# Shaping a minibinder to a Meloidogyne NADAR domain

The surface this binder covers is a largely helical face of a NADAR domain-containing protein from Meloidogyne, where nonpolar side chains lie among charged ones. Every structure and effect on binding described here comes from computation, not experiment.

Target sequence: MIPFYSTTKEYFQFSNFHLVKFNIEGKVYLSTENYYQSSKAEFFNATNEIIAKISNEKPPIAKSLAHQIEINSPLTKIIDWQAVKVNIMKKGLEAKFSQNHELLNLLLLRRIKLLWKPRHQIPSGRWS

Starting binder: MSELAAIYLAFSMGEVQAMEDDIPDYETMNQVLDSIKDDVSPEDFEIVKEAGYRLVEEYLAELQ

The binder has 64 residues and three helices. Its first helix lies along target residues including M89, L93, F97 and L107, while its second meets the target's V86 and K90. Each variant is built from and compared with the working design, the best so far.

## Variant 1

Is the E3→K, L9→K, Y59→L variant a stronger or weaker binder than the starting design?

Result: Much weaker, by prediction. In helix 1, binder E3 and L9 rest against target L104 and L115 respectively; Y59, in helix 3, has no lasting contact. The variant cannot be placed reliably, but putting lysine's charge where leucine meets leucine is plausibly costly.

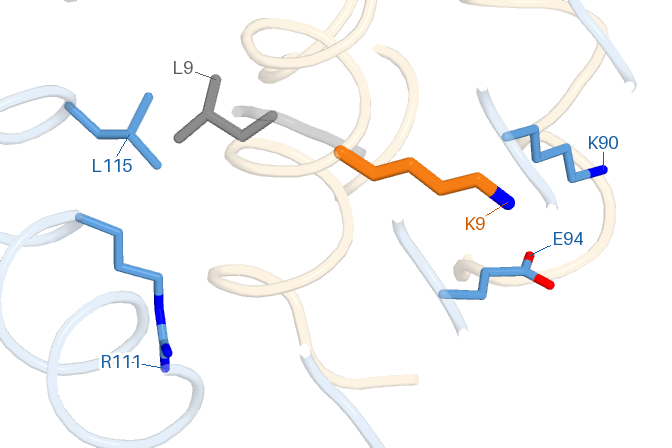
L9→K overlaid on the earlier pose near target R111 and L115, with the old side chain gray, the new one orange and target residues blue. Throughout, dashed lines are the polar contacts of just the one model drawn; the text goes by what most predictions agree on, which may be fewer bonds.

## Variant 2

Are A6→G, G14→W and E15→M, all in helix 1, harmful or helpful?

Result: Harmful, the model suggests. Binder A6 sits against target L107 and L108, while G14 and E15 only graze the target. No dependable pose emerges. Glycine may loosen the helix, and tryptophan may be too bulky for a glycine's place.

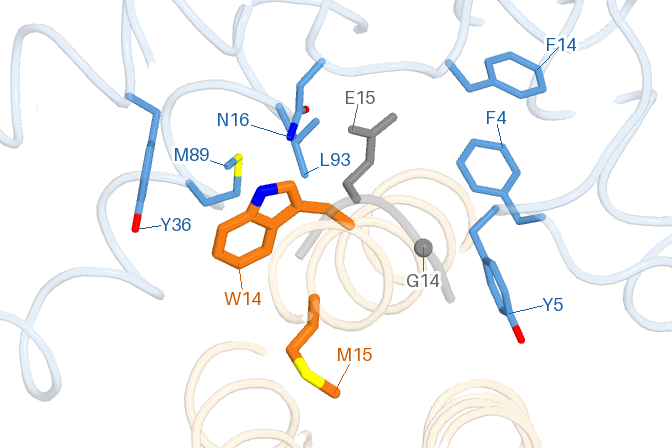
G14→W and E15→M overlaid on the earlier pose, with target F14, N16, M89 and L93.

## Variant 3

Would the F11→M, Q31→S variant bind less well than the working design?

Result: Yes, it is expected to. Binder F11 nestles among target V86, M89, K90 and L93; Q31, in helix 2, hardly reaches the target. The new contacts are uncertain, but flexible methionine may fill that site less well than a flat ring.

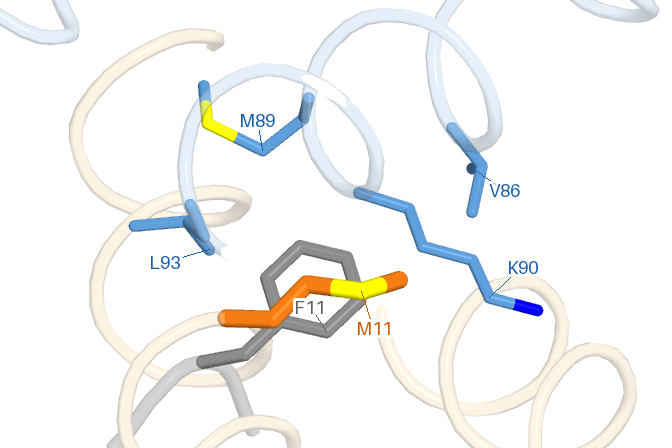
F11→M among target V86, M89, K90 and L93.

## Variant 4

Do F11→Y and D39→Y make a stronger or weaker binder?

Result: A far weaker one is predicted, with no trustworthy pose. Tyrosine adds a hydroxyl to the largely nonpolar site around binder position 11. At position 39, in helix 2, it removes the charge that pairs with target K90. Either could be responsible.

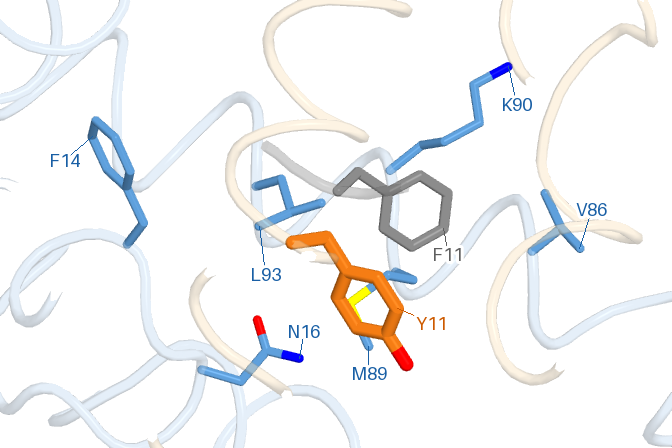
F11→Y beside target V86, M89, K90 and L93.

## Variant 5

Is the pair S2→W and R54→L harmful or helpful?

Result: Harmful, as computed. Binder S2, in the opening loop, has no regular partner, and R54, in helix 3, just brushes target L114 and K117. These faint contacts do not explain the loss, and the variant's position is unresolved.

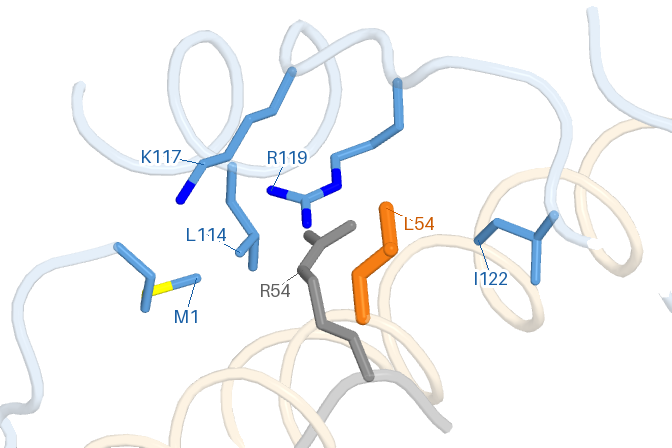
R54→L near target L114, K117 and R119.

## Variant 6

Would E15→L with I47→Q lower affinity?

Result: Yes, according to the prediction. Binder E15 skims target F14 and S15, and I47, in helix 3, skims target L115. No firm pose is found. Polar glutamine could disturb the binder's own packing, masking whatever leucine does.

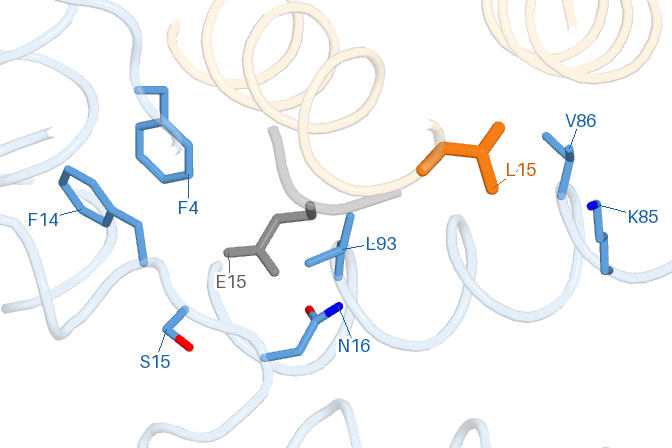
E15→L overlaid on the earlier pose, with target F14, S15 and V86.

## Variant 7

Is the E3→F, Q17→W variant stronger or weaker than the working design?

Result: Weaker, in the model. Binder E3 lies against target L104, and Q17, farther along helix 1, has no stable contact. Aromatic rings offer more surface to bury, but no convincing pose shows either finding a place.

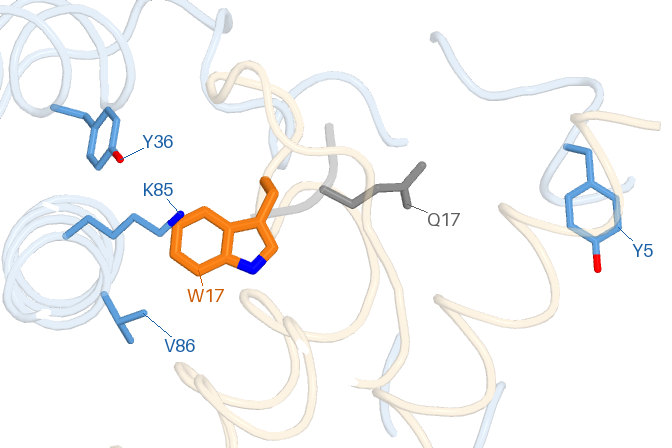
Q17→W with target Y5, Y36, K85 and V86.

## Variant 8

Are F11→A, E15→N and M19→G harmful or helpful?

Result: Predicted to be harmful, with the placement left uncertain. Alanine removes the binder ring that reaches target M89 and L93. Binder E15 and M19 have only glancing contacts, but asparagine and glycine are poor helix formers and may unsettle helix 1.

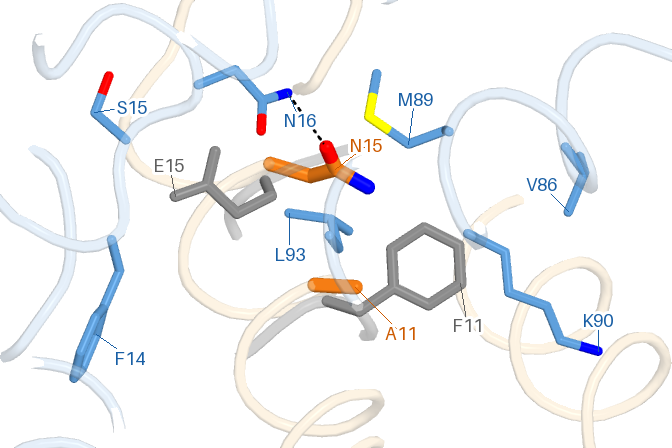
E15→N and F11→A near target S15, N16, M89 and L93.

## Variant 9

Would the Y8→E, M19→Q, I36→D variant bind less well?

Result: Yes, far less well by computation. Binder Y8 leans on target K90 and E94 and hydrogen-bonds to E94; I36, in helix 2, also rests on K90. M19 scarcely meets target N16. No clear pose results, but the new acids probably sacrifice packing and may be repelled by E94.

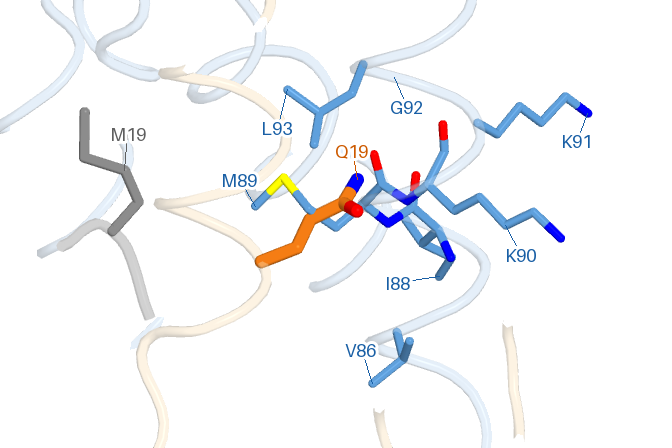
M19→Q overlaid on the earlier pose, with target V86, M89 and K90.

## Variant 10

Do G14→A, E15→M and A18→L give a stronger or weaker binder?

Result: A much stronger one is predicted, and it becomes the working design. These helix 1 positions previously offer little or no contact. Now binder A14 fits against target M89 and L93, its backbone hydrogen-bonding to target N16. M15 covers target V86 and M89, and L18 meets target Y36 and M89.

The pose shifts. Binder A10 gains target F97, M13 trades target L114 for F14, and E20 forms a salt bridge with target K63, while binder L4 and I7 lose target E94 and L93 respectively.

The likely benefit is a continuous nonpolar patch around target M89, with alanine also steadying the helix. No single mutation can take the credit: E15→M is also in variant 2, which fares poorly.

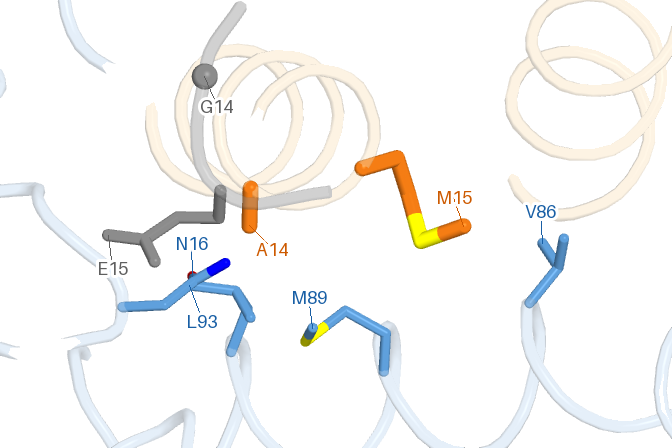
E15→M and G14→A, with old and new binders overlaid, beside target N16, V86, M89 and L93.

## Variant 11

Are the conservative mutations V32→I and R54→K harmful or helpful?

Result: Very harmful, the prediction says. Binder position 32, in helix 2, keeps its contact with target V86, and position 54 moves from grazing target K117 to grazing L115. Binder D21 loses a salt bridge to target K63, but the local changes hardly explain so large a drop.

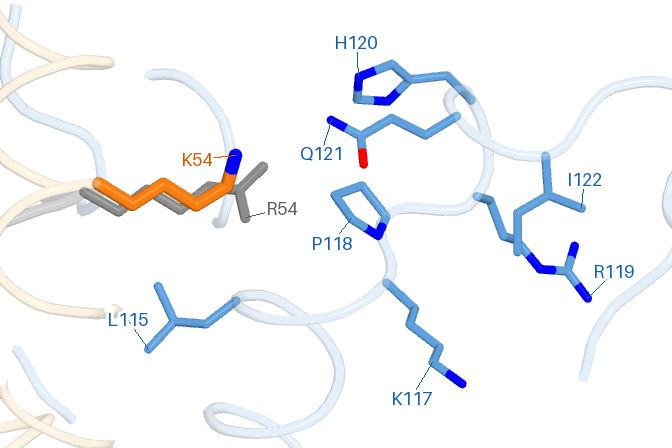
R54→K near target L115, K117 and I122.

## Variant 12

Would L18→Y with E50→L bind less well than the working design?

Result: Yes, the computed loss is large. Binder Y18 retains leucine's partners, target Y36 and M89, reaches K63 and hydrogen-bonds to N16 and E33. In helix 3, binder L50 finds target W127. However, binder Q17 loses its hydrogen bond to target S15. The larger ring may crowd this site despite its added contacts.

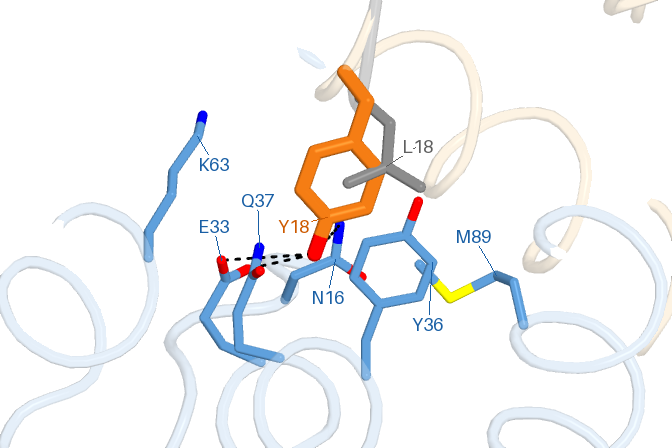
L18→Y among target N16, E33, Y36, K63 and M89.

## Variant 13

Is the M13→F, D39→E variant a stronger or weaker binder?

Result: Weaker, as modelled. Binder position 13 leaves target F14 for F4. Binder E39, like aspartate, pairs with target K90 while lying near the like-charged E94. The rigid ring may fit less comfortably than methionine, though the two mutations are not separated.

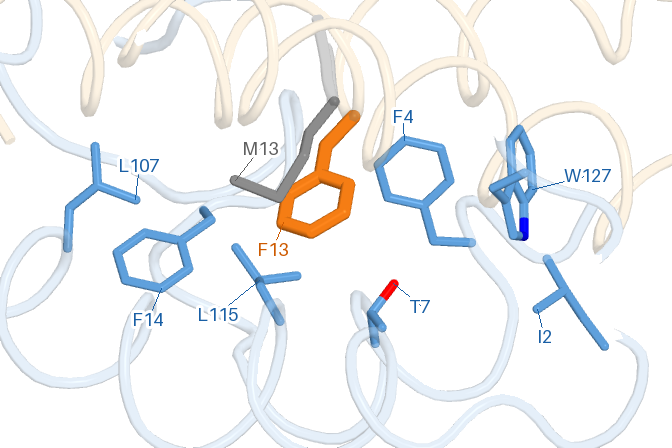
M13→F near target F4, F14 and L107.

## Variant 14

Are A6→M, R54→Q and L55→V harmful or helpful?

Result: Predicted to be very harmful. Binder M6 adds target L104 to alanine's partners, L107 and L108. Q54 meets target R119, and V55 loses leucine's faint touch on target W127. The binder shifts, gaining outlying contacts, but its F11 loses target V86, A14 loses M89, and Q17 loses a hydrogen bond to N16. The longer side chain at position 6 may pry helix 1 out of place.

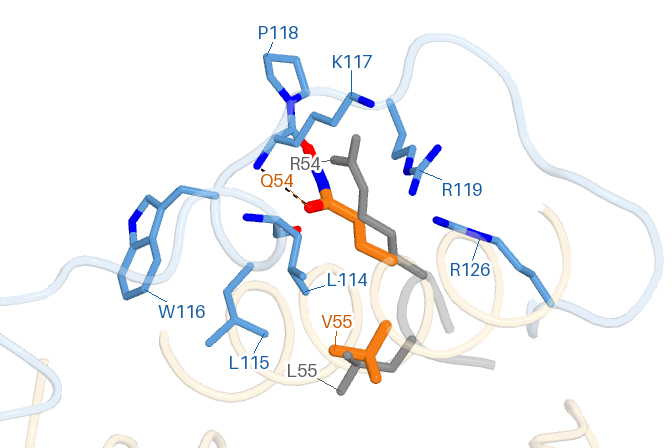
R54→Q and L55→V near target L115, K117 and R119.

## Variant 15

Would M13→F with R54→K reduce affinity?

Result: Yes, sharply, in the prediction. The pose moves, binder F13 meets target T8 instead of F14, and K54 has no consistent contact. As in variant 13, the ring does not keep methionine's partner.

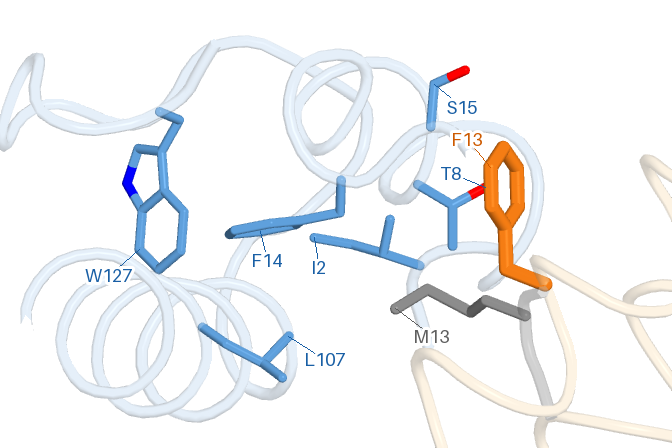
M13→F with target T8, F14 and S15.

## Variant 16

Do M13→L and M15→G strengthen or weaken binding?

Result: They are expected to weaken it greatly. Binder position 13 lets go of target F14, and position 15 of target V86 and M89. As the binder shifts, its A14 also loses target N16, M89 and L93. Glycine probably both opens a gap and softens the helix, although leucine may contribute.

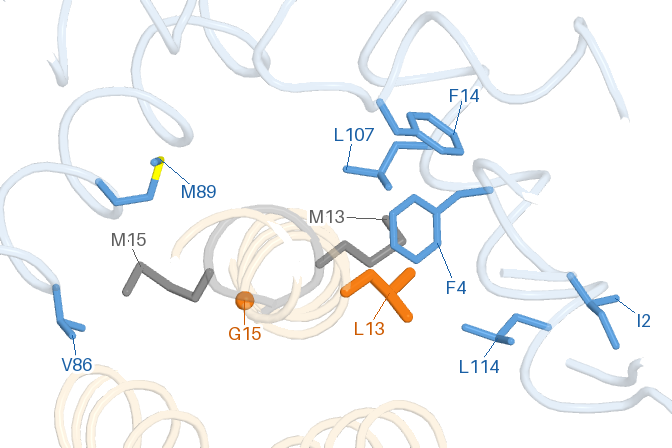
M13→L and M15→G near target F14, V86 and M89.

## Variant 17

Is combining M13→F, D39→E and R54→K harmful or helpful?

Result: Very harmful, by computation. Binder F13 reaches target Y11 and F14, K54 grazes target L114, and E39 loses target K90. The shifted binder gains a salt bridge from its D25 to target K85, but its M15 leaves target V86 and M89, and its A14 loses the hydrogen bond to N16. Only R54→K distinguishes this from variant 13 and its smaller loss, suggesting that arginine matters despite its sparse contacts.

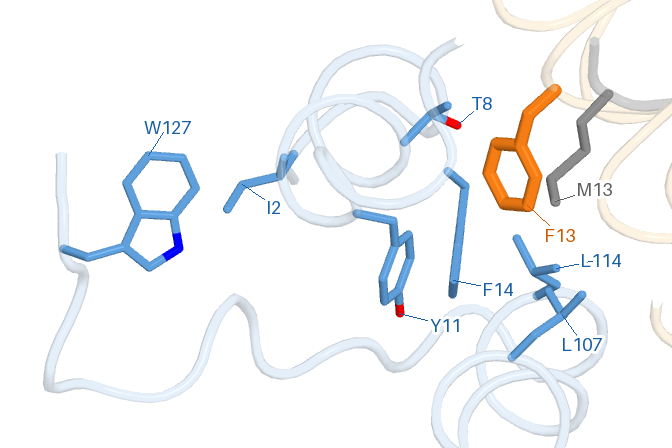
M13→F beside target Y11, F14 and L114.

## Variant 18

Would the L18→K, Q31→L, E62→Q variant bind less well?

Result: Yes, the model expects so. Binder K18 keeps target Y36 and M89 and adds a salt bridge to E33. Position 31 stays on target V86, and position 62, in helix 3, remains marginal. Binder M13 and D21 gain contacts, but Q17 again loses its hydrogen bond to target S15. The salt bridge may not repay the cost of partly burying a charge.

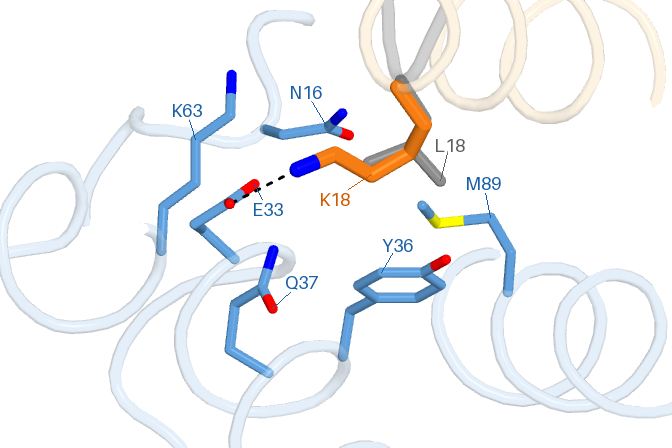
L18→K among target E33, Y36, K63 and M89.

## Variant 19

Is the I23→D, T28→I variant stronger or weaker than the working design?

Result: Stronger, by prediction, and both mutations are kept. Binder position 23, in a loop, has no steady contact before or after, and position 28, in helix 2, still only brushes target K85 and V86. The contacts do not explain the gain. Aspartate may suit the loop better, or isoleucine the helix.

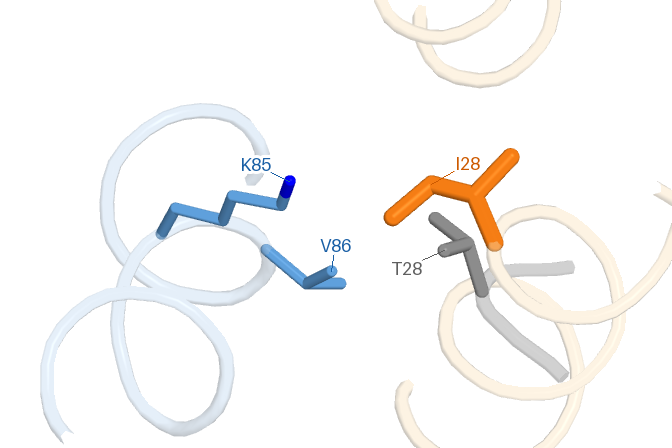
T28→I beside target K85 and V86.

## What this target wants from a binder

The best design overall is variant 19, carrying G14→A, E15→M, A18→L, I23→D and T28→I. Its interface is modelled with confidence, and its predicted binding is far stronger than the starting design's.

Final binder: MSELAAIYLAFSMAMVQLMEDDDPDYEIMNQVLDSIKDDVSPEDFEIVKEAGYRLVEEYLAELQ

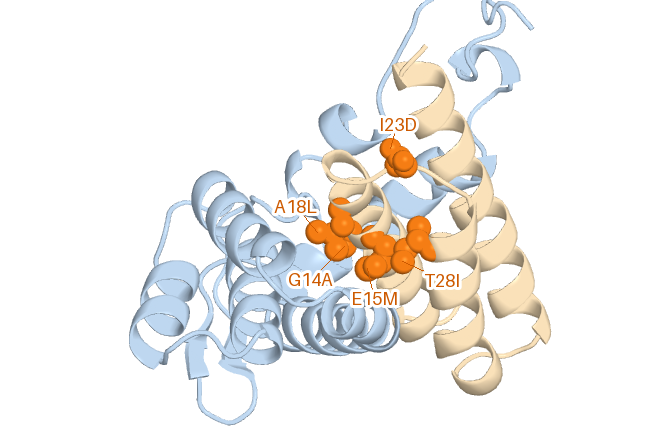
The whole final complex, with the target pale blue, the binder pale orange and side chains that differ from the start as orange spheres.

The predictions favor a nonpolar face on helix 1, centered on target M89 and extending to V86, L93 and Y36. The binder supplies phenylalanine at 11, a small alanine at 14, methionine at 15 and leucine at 18. Flexible M13 meets target F14, while binder A6, I7 and A10 cover the stretch containing target F97, L104, L107 and L108.

Polar groups border this patch in the favored model. Binder Y8 hydrogen-bonds to target E94, and Q17 to target S15 and N16. The binder's acidic D21 and D39 pair with target K63 and K90 respectively. Arginine at binder position 54, which ends up against target I122, appears preferable to lysine.

The predictions discourage replacing binder F11, adding glycine to helix 1, putting charges at its packing positions, or placing rings at 13, 14 or 18. Because mutations are tested in groups, these cautions are inferences. Extra contacts alone are no guide: several variants gain hydrogen bonds or salt bridges yet are predicted to bind less well.